A tyrosine on a surface loop is the landmark of this site, touched by several residues of the starting nanobody at once. It belongs to the target, PTS sugar transporter subunit IIA from Holdemanella.

Target sequence: MLSIFKRKEKEVNTVVCSDDEFVAVANGTLVPLESVSDPAFASKMMGDGIAIELSEGTICAPCNGTLDVAYPTGHAFGITRNDGVGMIIHIGVNTVESNGKGFEVLASQGQTVKAGDPLVKVDLKTLSKKYDMVTMLIVTDPNEKEISFIDCQEVKKGQVISK

Starting nanobody: QVQLVESGGGLVQAGGSLRLSCAASGRTFNILTMGWFRQAPGKEREFVAVVAVIRGFADYAHSVKGRFTISRDNAKNTVYLQMNSLKPEDTAVYYCAVVREDDSGEYYDYWGQGTQVTVSS

Predicted starting complex, target first:
Amino acid sequence: MLSIFKRKEKEVNTVVCSDDEFVAVANGTLVPLESVSDPAFASKMMGDGIAIELSEGTICAPCNGTLDVAYPTGHAFGITRNDGVGMIIHIGVNTVESNGKGFEVLASQGQTVKAGDPLVKVDLKTLSKKYDMVTMLIVTDPNEKEISFIDCQEVKKGQVISK
Amino acid sequence: QVQLVESGGGLVQAGGSLRLSCAASGRTFNILTMGWFRQAPGKEREFVAVVAVIRGFADYAHSVKGRFTISRDNAKNTVYLQMNSLKPEDTAVYYCAVVREDDSGEYYDYWGQGTQVTVSS
């Protein structure tokens, strides 16, 4: 009974983000993309970017835009920022193999999002037993823009991480 | 109501190659992903590869990375699985799968009947 009322007490998104910025998708530590354990991401074959070692499991939209890819498994999302920059958010290494186990998708493909809007809840504790849960932010289409990120450091969800 | 027809399975020697095809028909708009799963005798069905319809981003099971390539022909609503450097442990029935989203955001999974791949040593 009371759980219905708790659902209406969802976290209010207070993130402030310009249409040409990216924010941290969760609390954690930024790490170089080259350091991740998957060679396809580390080699930047899929694009340049940055990664985050997660300290929490609710992953939010990194920018204002359109969620144009949302894997039903919840392990990856594609977002087109309002200025046309394309990004893939890939949650963990080899996590497609969980077939959605440990992921609760909160957003729909085609949805307009603001930075900080929740995309997926990740059971980080359970998934970390089997998977490296480093989360990769890959710029797949820079749309002729210069995209760079702040130095690797501890970050809070919604903190601007682009320069 | 998506119908999926797989083709391209067969017998191949270890180290060889096969190309699987899966043609989707019926209500094919709003397909989010197209992909492949496989089931060996006595084992559970396992994920092989998936490609997002929008952007073409692909993801693979660890056991097939670097050997298999998934691709999509937008004009034909067809997904392919190029399987190189095949091993006996790749022997399985391969199933095409599609996920479609309806107007209310609900996901529907559609599966083909499967195609047999047998890799002899």
């Amino acid at each position: 009974m009371l759980s219905i009322f708790k659902r209406k007490e969802k976290e209010v998104n207070t993130v402030v983000c310009s249409d040409d910025e990216f924010v941290a998708v969760a609390n954690g530590t930024l790490v170089p993309l080259e350091s991740v354990s998957d060679p396809a991401f580390a080699s930047k074959m899929m694009g340049d970017g940055i990664a985050i070692e997660l300290s929490e499991g609710t992953i939010c939209a990194p920018c204002n835009g359109t969620l144009d890819v949302a894997y039903p498994t919840g392990h990856a999302f594609g977002i087109t920022r309002n200025d046309g920059v394309g990004m893939i958010i890939h949650i963990g290494v080899n996590t497609v193999e969980s077939n959605g186990k440990g992921f609760e998708v909160l957003a729909s493909q085609g949805q307009t999002v603001k930075a900080g809007d929740p995309l997926v809840k990740v059971d980080l504790k359970t998934l970390s037993k089997k998977y490296d849960m480093v989360t990769m932010l890959i710029v797949t289409d820079p749309n002729e823009k210069e995209i760079s990120f702040i130095d690797c450091q501890e970050v809070k969800k919604g903190q601007v991480i682009s320069k | 109501q998506v119908q999926l027809v797989e083709s391209g399975g067969g017998l191949v020697q270890a180290g060889g190659s096969l190309r699987l095809s899966c043609a989707a028909s019926g209500r094919t708009f709003n397909i989010l992903t197209m992909g492949w799963f496989r089931q060996a005798p006595g084992k559970e069905r396992e994920f092989v590869a998936v490609v997002a319809v929008i952007r073409g981003f692909a993801d693979y099971a660890h056991s097939v990375k670097g050997r298999f390539t998934i691709s999509r022909d937008n004009a034909k609503n067809t997904v392919y699985l190029q399987m190189n450097s095949l091993k006996p442990e790749d022997t399985a029935v391969y199933y095409c799968a599609v996920v479609r989203e309806d107007d209310s955001g609900e996901y529907y999974d559609y599966w083909g009947q499967g195609t047999q791949v047998t890799v002899s040593s």

The tyrosine is Tyr71, with numbering running sequentially along each chain rather than following an antibody scheme. Every swap is in the nanobody, and the starting sequence is the first working design. All structures and changes in binding come from computation, not experiment.

## Design 1: positions 55 and 58

Arg55Lys with Ala58Thr, both in CDR2, is predicted to be severely damaging. Arg55 forms a salt bridge with target Asp68 and a hydrogen bond with Thr80, while Ala58 only grazes the target. Lysine keeps the charge but has less reach and fewer hydrogen-bond donors. No reliable complex emerges, and either swap could be responsible.

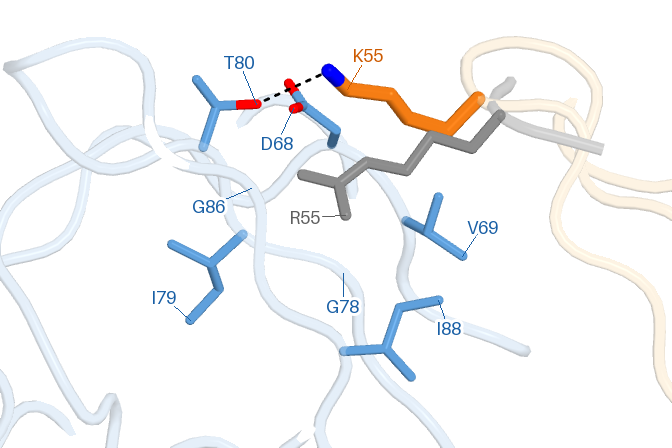
Arg55Lys near target Asp68 and Thr80, with the old side chain gray, the new one orange and target residues blue. These views use one predicted model apiece and draw its polar contacts as dashes; the text follows the consensus of the predictions, so the two can differ.

## Design 2: positions 32 and 101

With Leu32Phe and Glu101Pro, the modelled interface deteriorates sharply. Leu32 in CDR1 rests against target Gln109, which Glu101 in CDR3 just brushes. The ring may be too bulky, or proline may distort CDR3, but the binder's placement is too uncertain to tell.

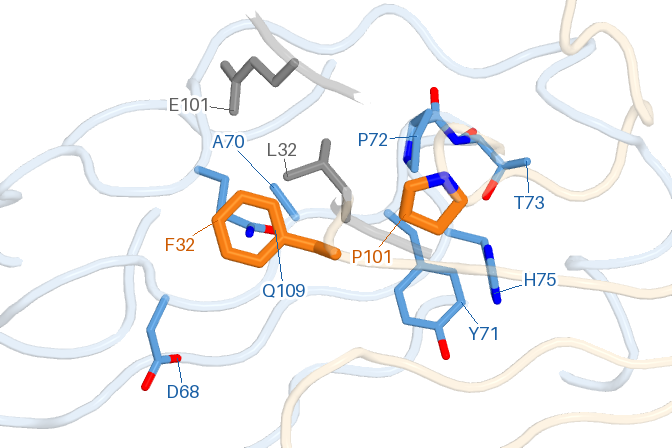
Leu32Phe and Glu101Pro overlaid on the earlier pose, near target Pro72 and Gln109.

## Design 3: positions 33, 57 and 101

Thr33Asn, Phe57Tyr and Glu101Tyr together greatly reduce predicted binding. Thr33 in CDR1 touches target Tyr71. Phe57 in CDR2 nestles among target Phe41, Met46, Tyr71, Ile88 and His90, and its backbone hydrogen-bonds to Tyr71. An added hydroxyl could be hard to bury in this largely nonpolar pocket, although no dependable pose is available to check.

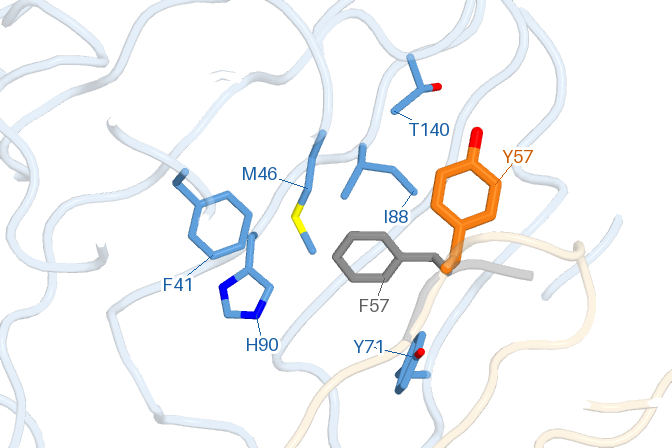
Phe57Tyr overlaid on the earlier pose, among target Phe41, Met46, Tyr71, Ile88 and His90.

## Design 4: positions 57 and 101

The design carrying Phe57Lys and Glu101Asn is far inferior by the score and has no convincing docked position. Since Glu101 contributes little contact, suspicion falls on the lysine, which would replace a pocket-filling ring with a flexible, charged chain.

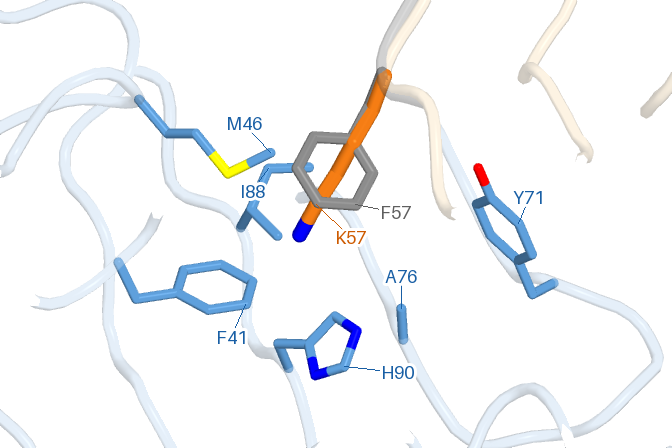
Phe57Lys overlaid on the earlier pose, near target Met46, Tyr71 and Ile88.

## Design 5: positions 57 and 99

Combining Phe57Trp with Val99Leu is predicted to make the nanobody bind much more weakly. Both swaps enlarge a hydrophobic side chain, one in the pocket and one where CDR3 meets target Pro72. The complex cannot be modelled with confidence, so crowding is only a possible explanation.

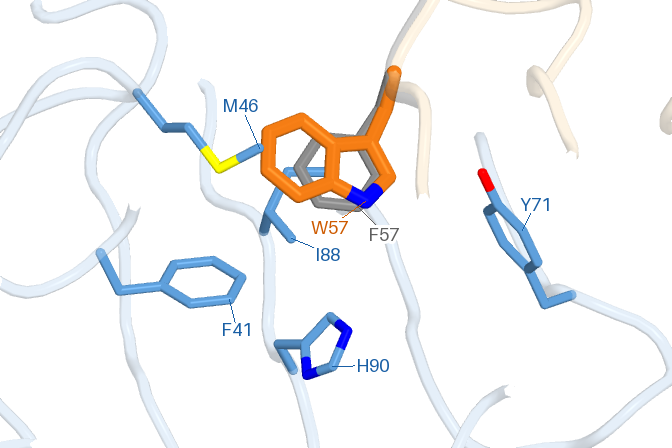
Phe57Trp overlaid on the earlier pose, near target Phe41, Met46 and His90.

## Design 6: positions 51 and 54

Val51Met and Ile54Tyr, both in CDR2, cause a steep fall in predicted binding. Val51 hardly reaches target Tyr71, whereas Ile54 lies against Asp68 and Val69 on a target strand. Larger side chains might displace the loop, but no trustworthy pose shows how.

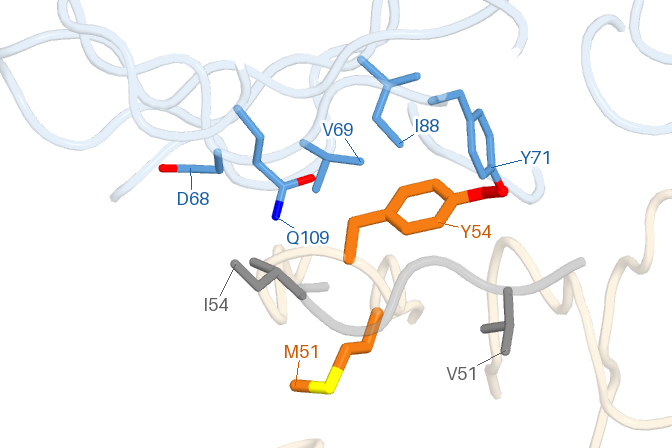
Ile54Tyr and Val51Met near target Asp68, Val69 and Tyr71.

## Design 7: positions 32 and 52

Leu32Ile with Ala52Asp is predicted to be highly advantageous. Ile32 keeps the contact with target Gln109 and also reaches Pro72. Asp52 in CDR2 retains alanine's contacts with target Val69 and Tyr71 and gains a backbone hydrogen bond to Tyr71. Either addition could seat the binder more firmly on this target loop. Both swaps are carried forward into the new working design.

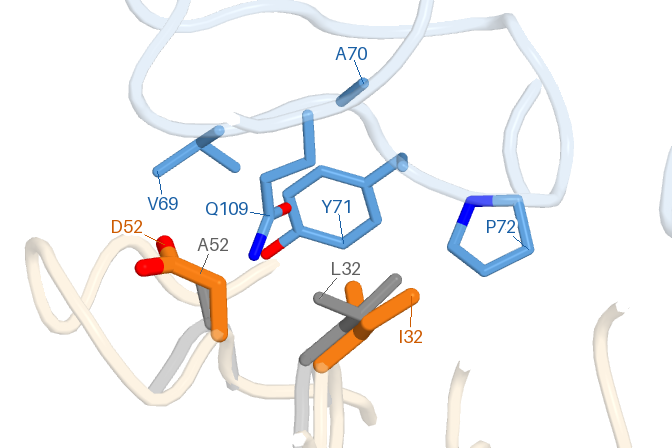
Ala52Asp and Leu32Ile beside target Val69, Tyr71, Pro72 and Gln109.

## Design 8: positions 50, 52 and 59

The modelled interface deteriorates badly with Val50Ile, Asp52Gly and Asp59Ser, all in CDR2. Val50 and Asp52 both touch target Tyr71, while Asp59 hydrogen-bonds to target His75 and His90 and contacts Val96. Serine may be too short to span the histidines, and glycine may loosen the loop. The resulting pose is unreliable.

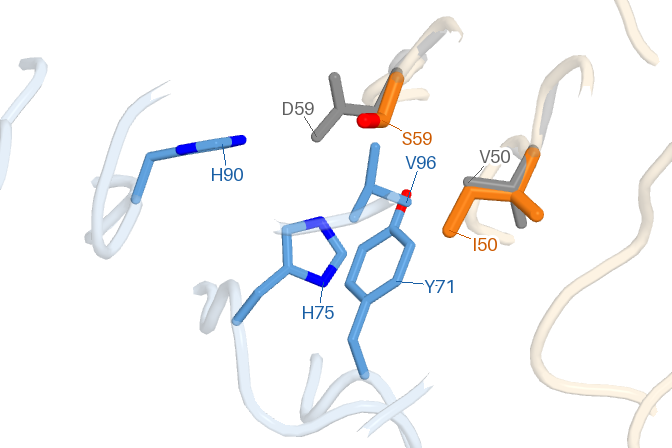
Asp59Ser and Val50Ile overlaid on the earlier pose, near target Tyr71, His75 and His90.

## Design 9: positions 55 and 59

Pairing Arg55Val with Asp59Ser leaves predicted binding greatly reduced, with no secure placement. In the working design, Arg55 lies across target Val69, Gly78 and Ile88 and hydrogen-bonds to the backbone of Ile79 and Met87, besides engaging Asp68 and Thr80. Valine would cover less of that surface, but the loss of Asp59's carboxylate could equally explain the result.

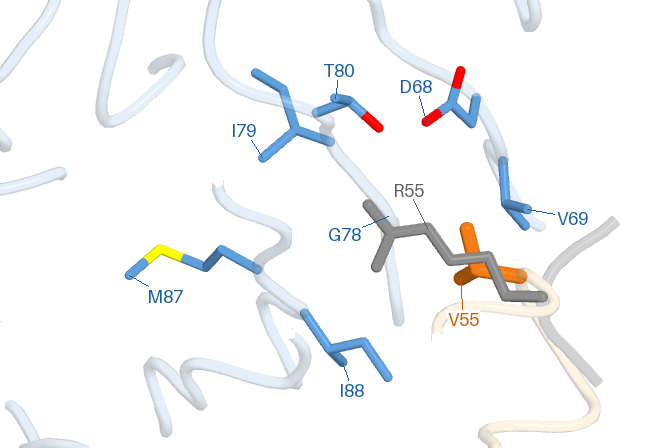
Arg55Val near target Asp68, Val69, Thr80 and Ile88.

## Design 10: positions 54, 55 and 57

Ile54Leu, Arg55Glu and Phe57Lys give a design that is far inferior by the score. Glutamate would bring a negative charge toward target Asp68, and lysine again removes the pocket's aromatic ring. Either might account for the absence of a credible complex, masking any effect of leucine beside target Val69.

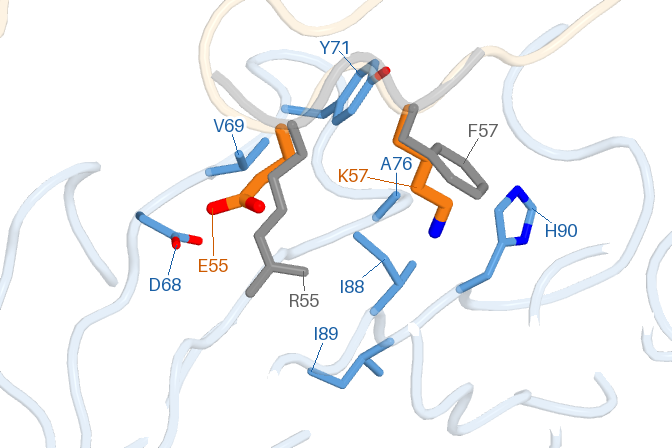
Arg55Glu and Phe57Lys overlaid on the earlier pose, near target Asp68, Tyr71 and Ile88.

## Design 11: positions 57 and 59

Phe57Lys returns with Asp59Asn, and the pair is predicted to be very damaging. Both original side chains contact target His90. Asparagine preserves aspartate's size but trades a charged acceptor for a neutral amide, which may suit the histidines less well. With lysine also present and the pose unresolved, that idea remains untested.

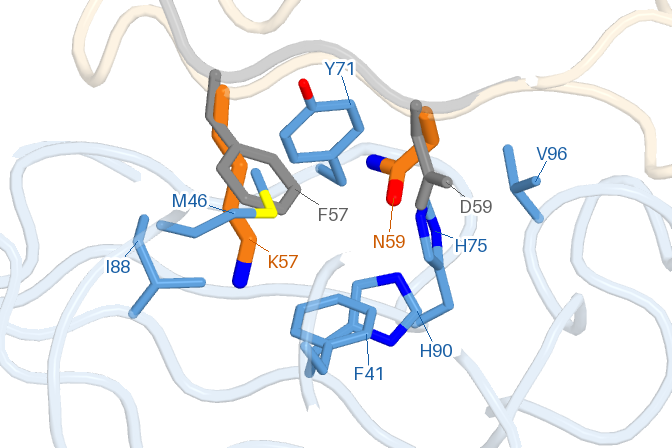
Phe57Lys and Asp59Asn overlaid on the earlier pose, near target Tyr71, His75 and His90.

## Design 12: positions 55 and 57

With Arg55Pro and Phe57Ser, the nanobody is predicted to bind far more weakly. Two large side chains that flank target Ile88 become small, and proline also restricts the CDR2 backbone. Lost surface coverage plausibly explains why no clear binding mode is found.

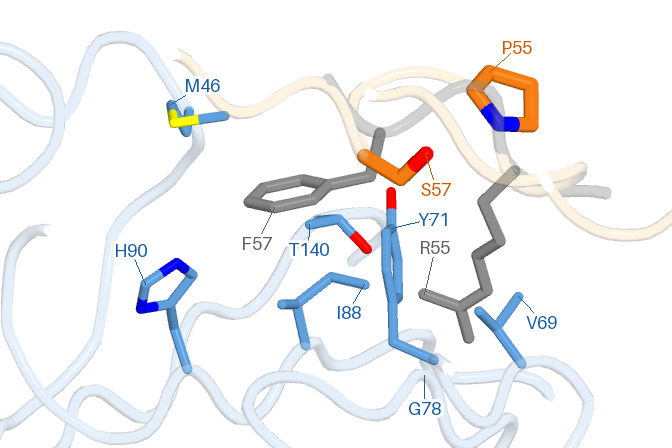
Arg55Pro and Phe57Ser overlaid on the earlier pose, near target Val69, Tyr71 and Ile88.

## Design 13: positions 54 and 107

Predicted binding is reduced by Ile54Leu with Tyr107Arg. Leu54 touches target Asp68 instead of Val69, giving up a nonpolar partner for a charged one. Arg107 in CDR3 keeps tyrosine's contact with target Pro72 and adds a hydrogen bond to the backbone of Ala70. An extra hydrogen bond therefore does not guarantee a better design, though which swap carries the cost is unclear.

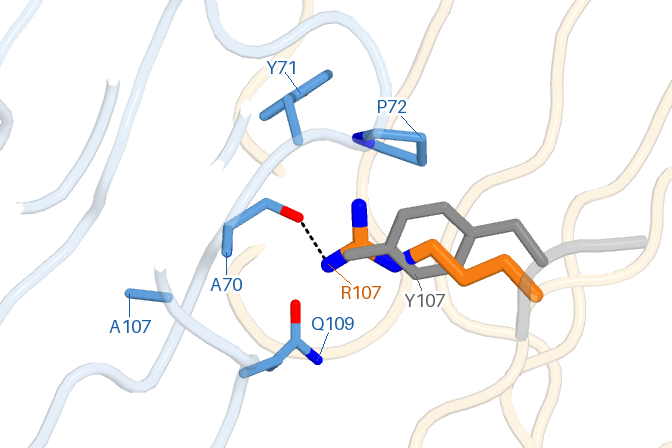
Tyr107Arg beside target Ala70 and Pro72.

## Design 14: positions 57 and 59

Phe57Leu plus Asp59Glu makes the modelled interface deteriorate markedly, leaving the pose in doubt. Leucine stays hydrophobic but lacks a flat ring, and glutamate stays acidic but is one carbon longer. This suggests that shape matters as well as chemical class for at least one of these neighbours of target His90.

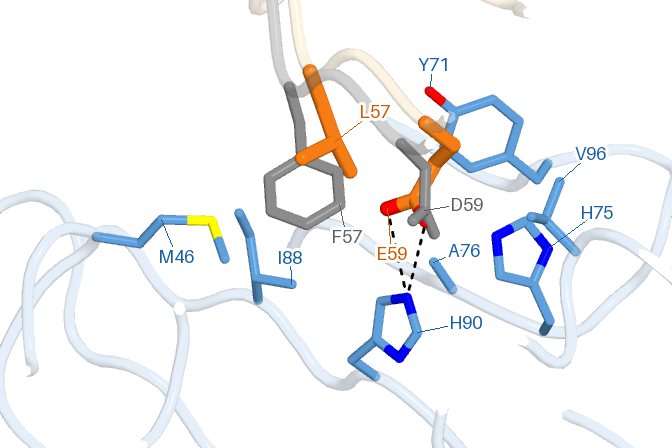
Phe57Leu and Asp59Glu near target Tyr71, His75 and His90.

## Design 15: positions 57 and 101

Together, Phe57Asn and Glu101Asp are predicted to be strongly damaging, and no firm pose results. Glu101 only skims target Ser108 and Gln109, so shortening it seems the lesser change. The likelier cause is a small polar amide where phenylalanine covered target Met46 and Ile88.

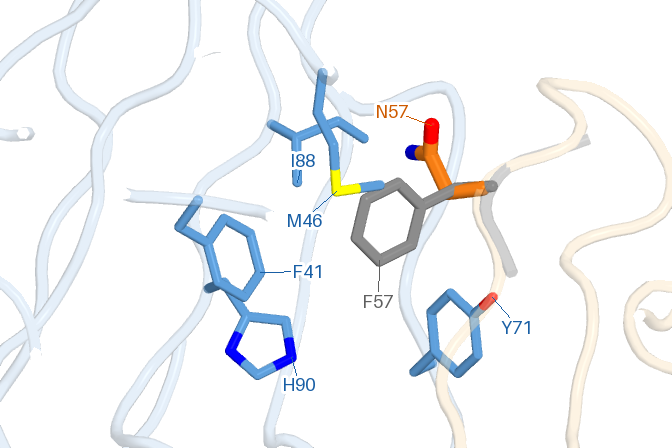
Phe57Asn overlaid on the earlier pose, near target Met46, Tyr71 and Ile88.

## Design 16: positions 55, 99 and 107

Arg55Ile, Val99Ile and Tyr107Leu yield a design that is superior by the score. Ile55 gives up arginine's salt bridge and hydrogen bonds, keeping contact with target Val69 and Ile88. Ile99 and Leu107 both touch target Pro72, as their predecessors did. These contacts do not explain the gain, but they show that the salt bridge is dispensable in this model. All three swaps enter the working design.

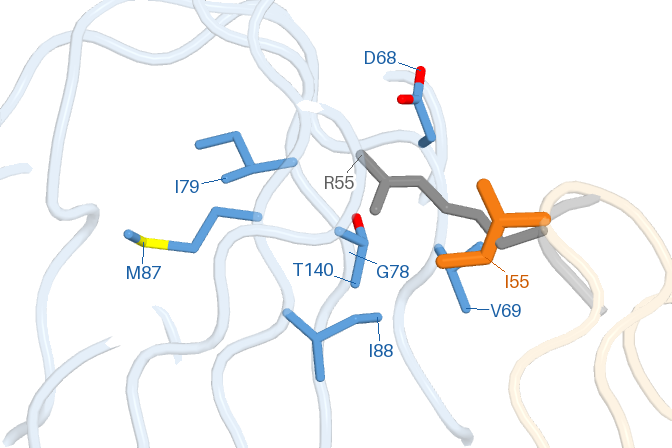
Arg55Ile near target Asp68, Val69 and Ile88.

## Design 17: positions 32 and 55

Ile32Asp with Ile55Gly lowers predicted binding drastically. Aspartate puts a charge where Ile32 meets target Pro72, and glycine leaves no side chain to cover target Val69 and Ile88. Losing either hydrophobic contact could be why the binder finds no well-defined position.

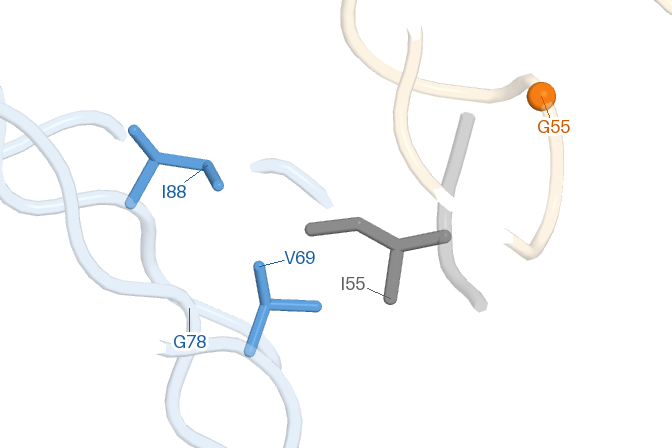
Ile55Gly overlaid on the earlier pose, near target Val69, Gly78 and Ile88.

## Design 18: positions 55 and 99

With Ile55Trp and Ile99Val, the nanobody is predicted to bind more tightly. Trp55 keeps the contacts with target Val69 and Ile88, spreads over Asp68, Gly78, Ile79, Gly86 and Met87, and hydrogen-bonds to Asp68. The two target glycines probably leave room for its broad ring. Val99, the starting residue restored, still touches target Pro72. Tryptophan is the likelier source of the gain, though it is not tested alone. Both swaps are kept.

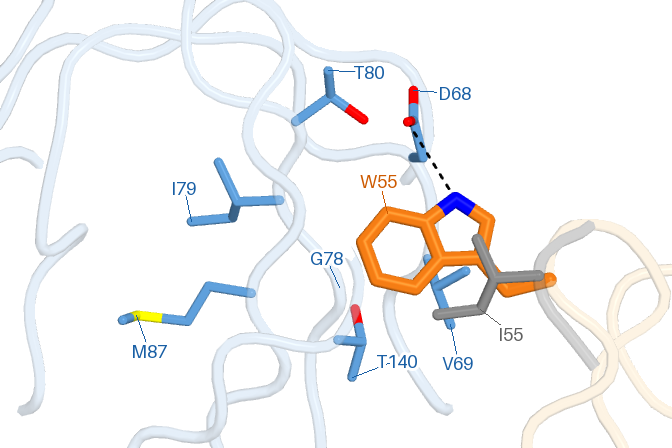
Ile55Trp against target Asp68, Val69, Gly78, Ile79 and Met87.

## What this target wants

Design 18 is the best overall, with a confidently modelled interface and predicted binding far above that of the start. It carries Leu32Ile, Ala52Asp, Arg55Trp and Tyr107Leu.

Final nanobody: QVQLVESGGGLVQAGGSLRLSCAASGRTFNIITMGWFRQAPGKEREFVAVVDVIWGFADYAHSVKGRFTISRDNAKNTVYLQMNSLKPEDTAVYYCAVVREDDSGELYDYWGQGTQVTVSS

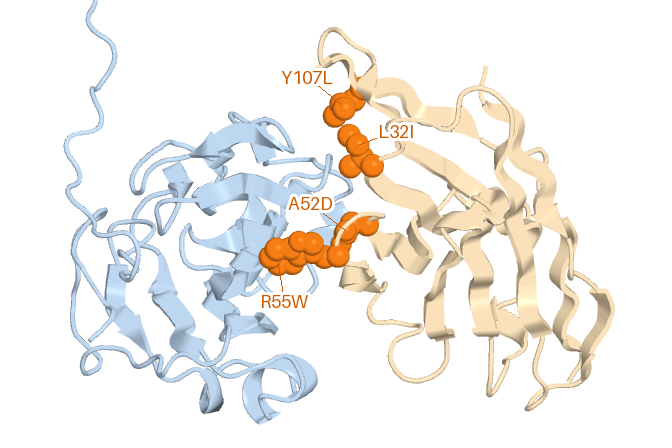
The whole final complex, with the target pale blue, the binder pale orange and side chains that differ from the start as orange spheres.

The predictions favor a binder whose CDR2 carries most of the interface. Phe57 fills the pocket beside target Tyr71, Asp59 links target His75 and His90, and Asp52 adds a backbone hydrogen bond to Tyr71. At binder position 55, the best design has a broad ring that covers the target's strands and donates a hydrogen bond to Asp68, with no need for positive charge.

Around this core, the models favor medium-sized hydrophobic side chains: Ile54 against target Val69, and Ile32, Val99 and Leu107 around target Pro72. The binder's framework contributes too, with Phe47 and His62 at the target helix bearing Val96 and Glu97, and Lys65 paired with target Asp38, although these positions are never varied.

The predictions argue most strongly against replacing Phe57 or Asp59, since every design that does so fares much worse, even with similar side chains. They also discourage very small or acidic residues at position 55, and bulky or charged ones at position 32. Because swaps always come in combination, these are patterns across designs rather than isolated effects.